# A helical minibinder for a GYD domain-containing protein

An arginine projects from a helix of the target, a GYD domain-containing protein, amid a surface rich in charged side chains. An 84-residue minibinder is modelled against this surface. All structures and changes in binding here are computed predictions, with none measured in an experiment.

Target sequence: MSTYIILSNLTDEGAKTLKHNPERIKEVNKEFEALGVKVLSQYAVLGPYDFVNIVEGPDNVQMARIAAELSSRGSVRVLTMAAIPIDEFIGSFQKKTDTAELVTSV

Starting binder: SEEERQDRKLSRLIKEFIREDALRVGREAGLSDAESRRIAEKLIAIARRAARREGIMLSRALGRYRSSTKFYEDLERLIREVKQ

Modelled complex:
């Protein structure tokens, strides 16, 4: 499981249907869960995108397939970003000598 | 298959969303729950026929239909037909 950030916009079709059922936004989360994607958080945002979802998904290939499936419905357009937790990124610059040093320095 | 299992799971979920919407809108329009449930099954049948006609997975046909303005147009039309 890896972390992904999904930026999305309502299409004209999606915006028209939102009036009928605003809860449709949350229904998409349940659909993600059925496809093996765990939704960690969701926000409506201001700016060039309408929504941000932070999710855990199985892998890049499956996430690309799921994004294509959701986009094919015509209510949203999505941009999917693979995300690296910041502490993991920072830790990749540290030498792996701290633990090894403690084991071997005696 | 995993694809067939996901299709069944997702189809079941979207059918329930359709039923919930039909009940909500039907109650607002003064329909009985029984009338609203019959409308929901008619809406599901529309998507099922589209799936067969196009040779696509049921969950894909349901998802497209549920996400379209046509779904709400059909829902409102079916409610009007019951009230006539």
């Amino acid at each position: 499981m890896s972390t992904y950030i999904i930026l999305s916009n309502l299409t004209d079709e999606g915006a028209k249907t939102l009036k009928h059922n605003p809860e449709r936004i949350k229904e998409v989360n349940k659909e993600f869960e059925a496809l093996g994607v765990k939704v960690l958080s969701q926000y409506a945002v201001l700016g060039p995108y309408d929504f941000v979802n932070i999710v855990e998904g199985p892998d890049n290939v499956q996430m690309a397939r799921i994004a294509a499936e959701l986009s094919s419905r015509g209510s949203v357009r999505v941009l999917t970003m693979a995300a690296i937790p910041i502490d993991e990124f920072i830790g990749s610059f540290q030498k792996k000598t701290d633990t090894a040093e403690l084991v071997t320095s005696v | 298959s995993e694809e067939e299992r996901q299709d069944r799971k997702l189809s079941r979920l979207i059918k329930e969303f359709i039923r919930e919407d039909a009940l909500r809108v039907g109650r607002e329009a003064g329909l009985s729950d029984a009338e609203s449930r019959r409308i929901a099954e008619k809406l599901i049948a529309i998507a099922r026929r589209a799936a067969r006609r196009e040779g696509i997975m049921l969950s894909r046909a349901l998802g497209r239909y549920r996400s379209s303005t046509k779904f709400y147009e059909d829902l409102e039309r079916l409610i009007r037909e019951v009230k006539q």

That arginine is target R24, which meets binder helix 3. Binder helix 1 runs along target E27, K30, E31, A34 and L35, while helix 4 reaches target E13, K16, T17 and H20. Each mutant edits the current lead, the best binder so far.

## Helices 1 and 3 around the central arginine

S67->Q replaces a helix 3 serine that hydrogen-bonds to target R24. Predicted affinity is essentially unchanged, and the starting design stays. Glutamine lies against target R24, R73 and S75 and hydrogen-bonds to S75 instead, apparently an even trade.

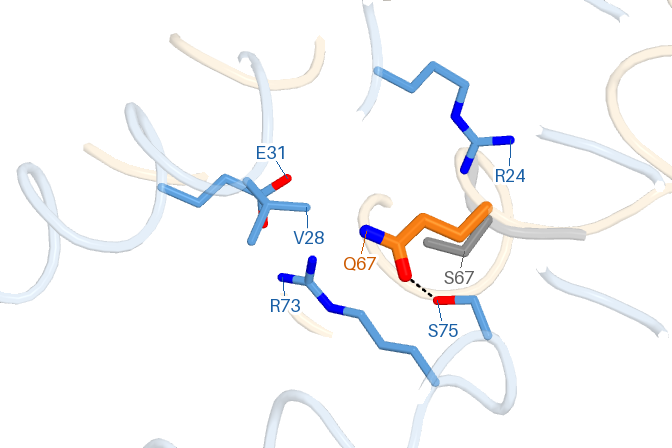
S67->Q near target R24, R73 and S75, with the old side chain gray, the new one orange and target residues blue. These views use one predicted model apiece and draw its polar contacts as dashes; a bond that most other predictions lack is treated as absent in the text.

L13->F/F17->N/G63->Y alters two helix 1 residues resting on target K30 and E31, with F17 also covering target E27, and a helix 3 glycine that grazes target R73. The mutant scores far below the current lead. The model cannot place it reliably. Losing the F17 ring may matter, but the edits cannot be separated.

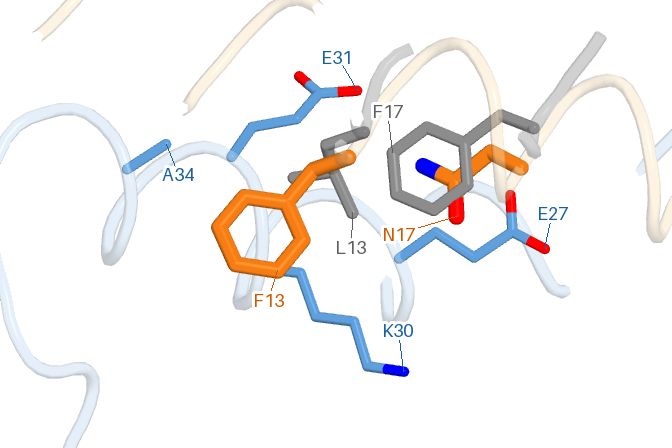
L13->F and F17->N beside target E27, K30, E31 and A34.

F17->I/R64->K/R66->F changes the same ring and two helix 3 arginines: R64 brushes target S72 and R73, and R66 forms a salt bridge with target E27. By the model, this mutant is far less likely to bind. No dependable complex emerges, so binder F17 is again only a suspect.

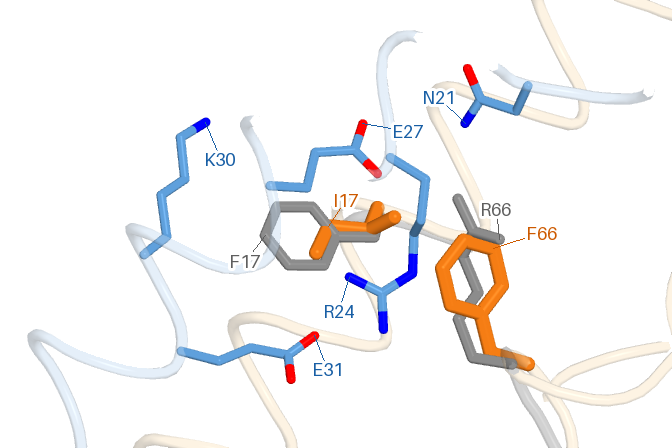
R66->F and F17->I with target R24, E27, K30 and E31.

S67->D puts an acid in place of the serine bonded to target R24. Predicted affinity increases, and this mutant becomes the current lead. Aspartate forms salt bridges with target R24 and R73 and hydrogen-bonds to S75. Glutamine reaches the same residues without benefit, so the negative charge probably makes the difference.

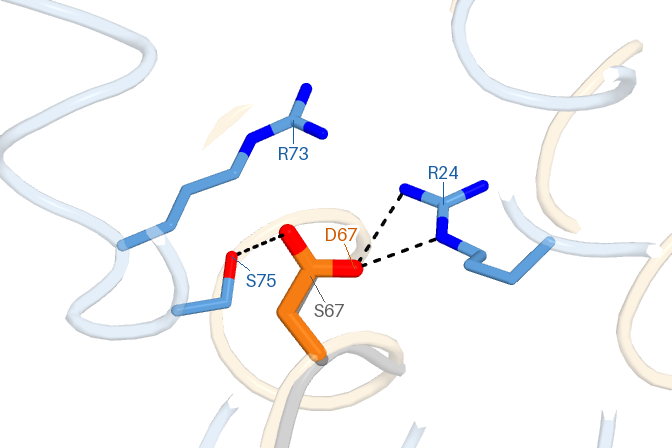
S67->D among target R24, R73 and S75.

D67->Y exchanges that bridge between the target arginines for an aromatic ring. The result is inferior by the score. Tyrosine contacts target R24, V28, E31 and R73 and hydrogen-bonds to E27 and E31, while binder F17 loses touch with target E31. The broader contact seemingly cannot repay the lost salt bridges.

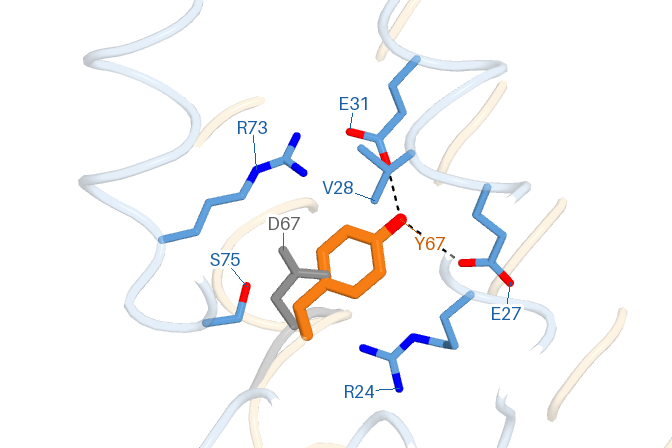
D67->Y surrounded by target R24, E27, V28, E31 and R73.

## Helix 4 and the packing along helices 1 and 3

Y72->I replaces the helix 4 tyrosine lying on target T17 and H20. Predicted affinity decreases. Isoleucine keeps both neighbours, but binder R24 loses its hydrogen bond to the target H20 backbone, binder I14 leaves target E31, and binder D21 nears the like-charged target E27. A branched side chain may seat this end differently from a flat ring.

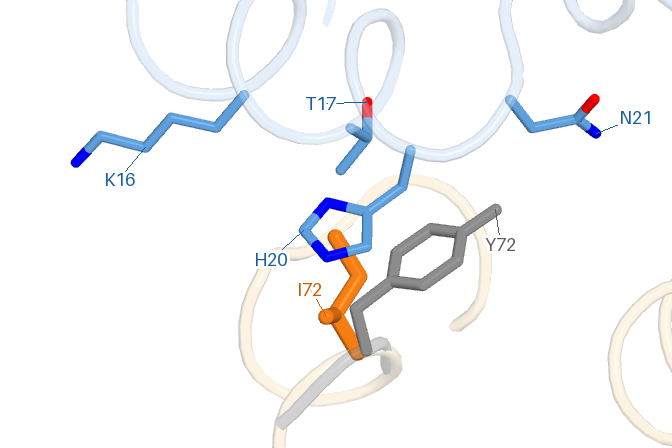
Y72->I next to target T17 and H20.

D67->E lengthens the acid paired with target R24 and R73. The mutant scores about level with the current lead, so aspartate stays. Glutamate keeps the salt bridges and the bond to target S75, though it approaches target E31, another acid. Charge appears to matter more than length here.

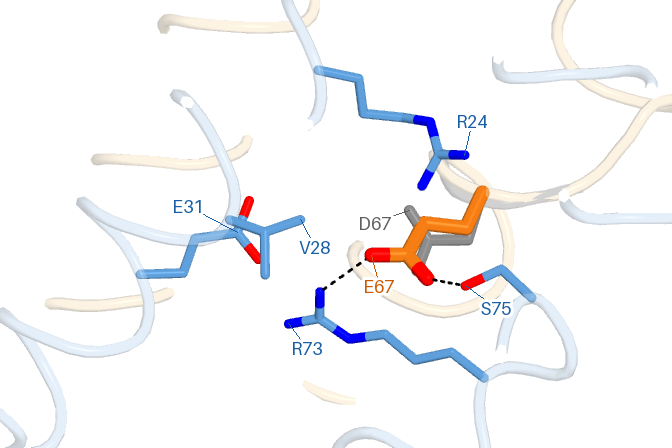
D67->E with target R24, E31, R73 and S75.

I14->M swaps a helix 1 isoleucine that leans on target E31. By the model, binding becomes less likely. Methionine still touches that glutamate, and binder D21 drifts toward target E27. The contacts explain little, although a flexible chain may brace the helix less well.

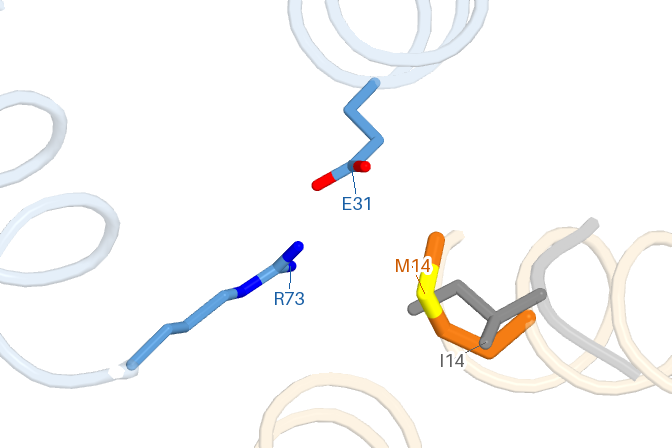
I14->M near target E31 and R73.

L13->P/F17->I/Y72->L edits the helix 1 pair over target K30 and E31, along with the tyrosine on target T17 and H20. Predicted affinity decreases sharply. No trustworthy bound arrangement is found. Proline likely disrupts the helix, but two aromatic rings disappear at the same time.

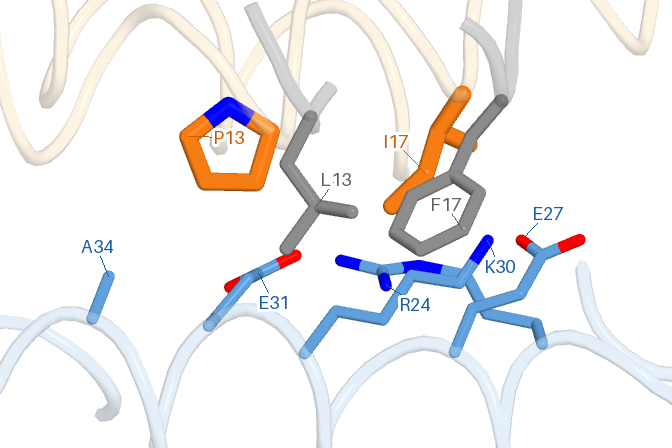
F17->I and L13->P facing target E27, K30, E31 and A34.

L10->Y/R64->Y/Y72->H changes a helix 1 leucine against target E31 and L35, the arginine skimming target R73, and the ring on target T17 and H20. This mutant is far inferior by the score. Its placement is too uncertain to read contacts from, so crowding at binder position 10 is only a guess.

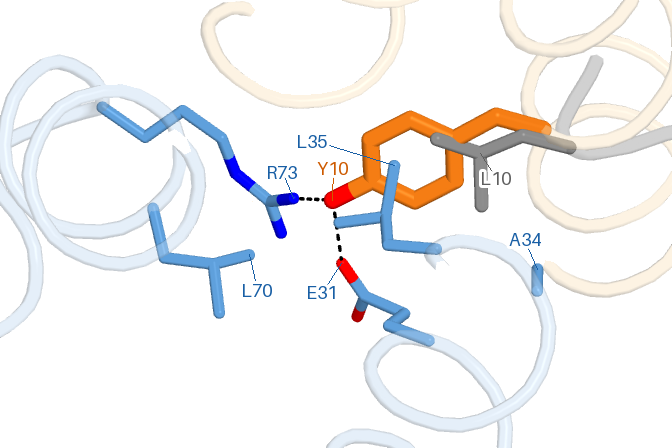
L10->Y near target E31, A34 and L35.

T69->K replaces a helix 4 threonine that nestles against target E13 and K16, with a backbone hydrogen bond to E13. It scores below the current lead. Only the backbone bond survives. Compact threonine probably fits better than a long lysine, which target K16 may also repel.

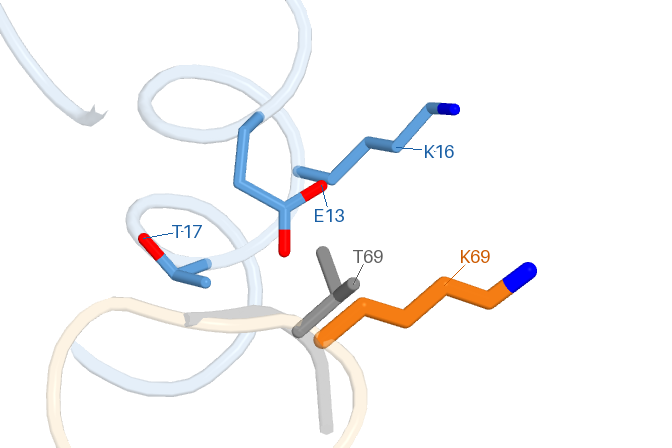
T69->K beside target E13, K16 and T17.

G63->S adds a side chain where the binder only grazes target R73. Predicted affinity holds about steady, and glycine is kept. Serine touches and hydrogen-bonds to that arginine, and binder R66 settles against target R24. The position seems to have room for a small polar group but little need of one.

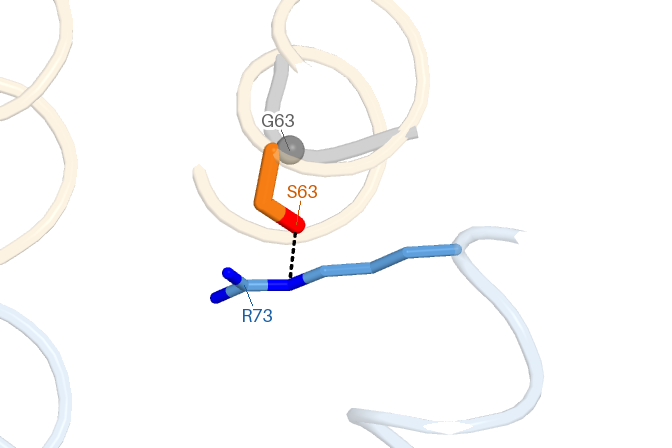
G63->S alongside target R73.

L10->K/R64->E/Y72->T revisits the leucine on target E31 and L35, the arginine near target R73, and the tyrosine on target T17 and H20. The model finds binding far less likely. It offers no reliable complex. Lost hydrophobic contact is a plausible cause, though no single edit can be blamed.

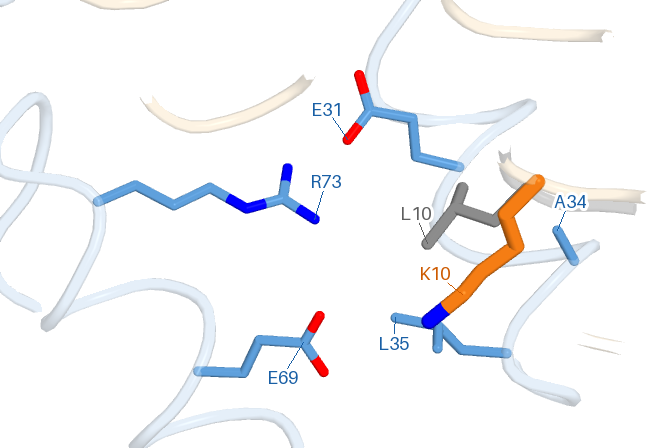
L10->K with target E31, A34 and L35.

## The charged side chains of helices 3 and 1

R66->L removes an arginine that pairs with target E27 and sits close to target R24. Predicted affinity increases greatly, and the mutant becomes the current lead, carrying D67 with it. Leucine rests against target R24. Replacing repulsion with nonpolar contact along the arginine's stem probably outweighs the lost salt bridge.

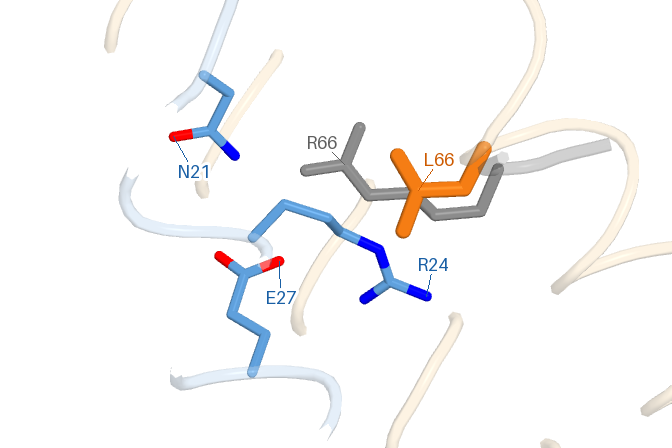
R66->L near target N21, R24 and E27.

D21->E extends a helix 1 acid that touches target N21. The mutant scores far below the current lead. Glutamate gains a hydrogen bond to that asparagine, but binder L13 leaves target E31, and binder F17 shifts from target K30 and E31 toward target R24. In this sequence, the longer acid may pull helix 1 out of position.

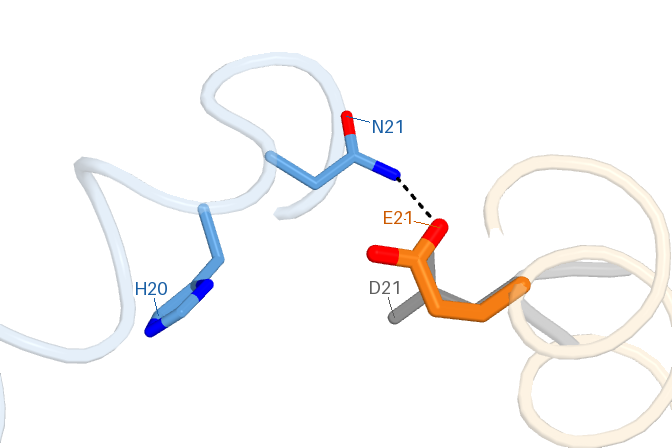
D21->E beside target H20 and N21.

K9->R/L13->F/E20->D edits helix 1, where K9 contacts target A34, L13 covers target K30 and E31, and E20 sits near the like-charged target E27. It is inferior by the score. Binder R9 hydrogen-bonds to the target A34 backbone, F13 moves onto target A34, and D20 has no lasting partner. Uncovering target K30 and E31 may be the cost, though that edit is not isolated.

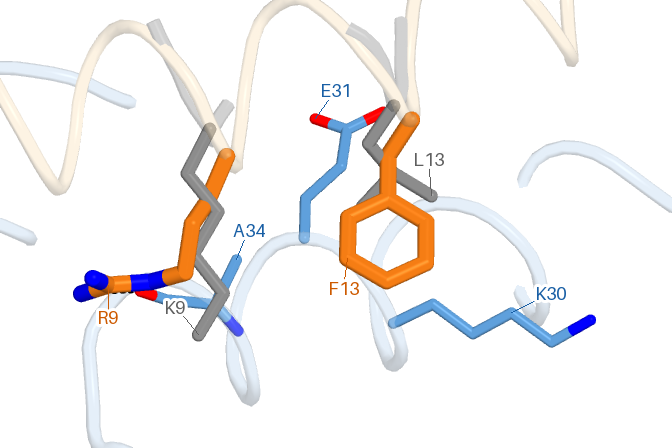
L13->F and K9->R along target K30, E31 and A34.

K15->A/E16->S/D21->E changes two helix 1 residues with no persistent target contact, plus the acid touching target N21. By the model, this mutant is more likely to bind, and it becomes the current lead. Binder A15 and S16 stay off the target, while E21 again hydrogen-bonds to target N21, now with the L13 and F17 packing intact. The accompanying edits may let the helix accommodate glutamate, but the contacts do not show how.

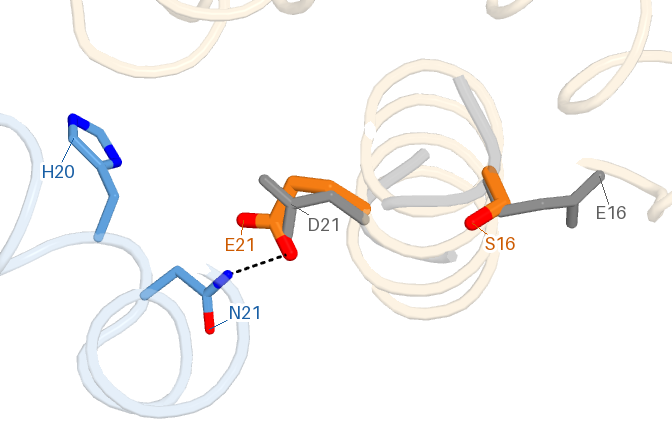
D21->E and E16->S, with target H20 and N21.

Q6->W/E20->R/D67->Q replaces a helix 1 glutamine on target L35, the acid near target E27, and the aspartate bridging target R24 and R73. Predicted affinity decreases. Tryptophan keeps the contact with target L35, and the new arginine approaches the like-charged target K30. Binder Q67 hydrogen-bonds to target R24, R73 and S75, with a backbone bond to target T17. Losing the salt bridges is a likely cause, although the other edits may contribute.

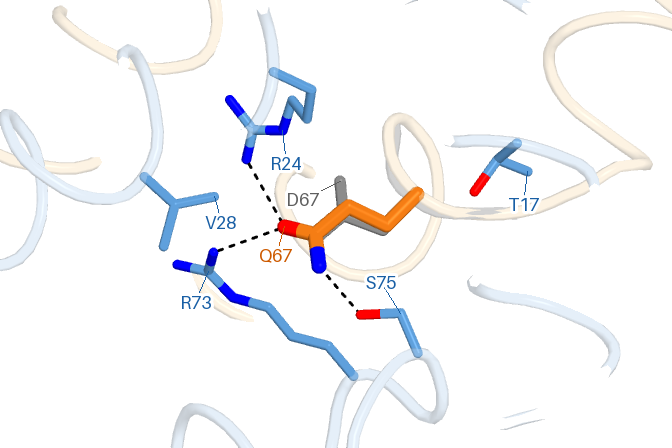
D67->Q among target T17, R24, R73 and S75.

## The whole interface

The best design carries K15->A/E16->S/D21->E/R66->L/S67->D. It scores far above the start, and its interface is predicted with confidence.

Final binder: SEEERQDRKLSRLIASFIREEALRVGREAGLSDAESRRIAEKLIAIARRAARREGIMLSRALGRYLDSTKFYEDLERLIREVKQ

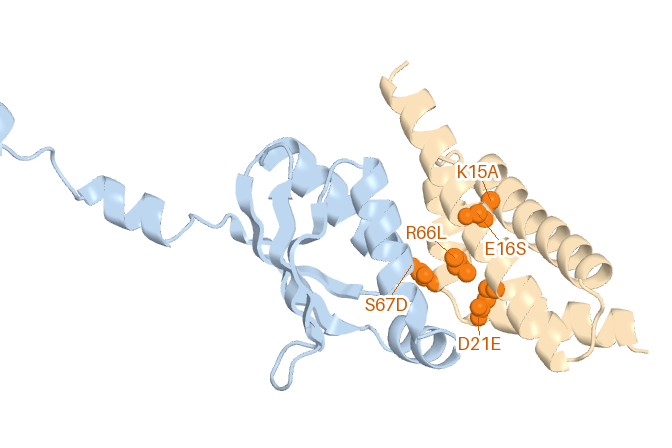
The final complex, with the target pale blue, the binder pale orange and side chains that differ from the start as orange spheres.

The predictions favor an acid at binder position 67, between target R24 and R73, and leucine rather than arginine beside it at 66. Along helix 1 they favor keeping hydrophobic L10, L13, I14 and F17 over the target stretch from E27 to L35, though only I14 is tested alone. On helix 4 they favor compact T69 against target E13 and K16, and aromatic Y72 against target T17 and H20. Glutamate at binder position 21 is favored only in the company of A15 and S16.

They disfavor trading the salt bridges at position 67 for neutral contacts, placing positive charge next to the target's basic residues, and gaining a hydrogen bond at the expense of helix 1 packing.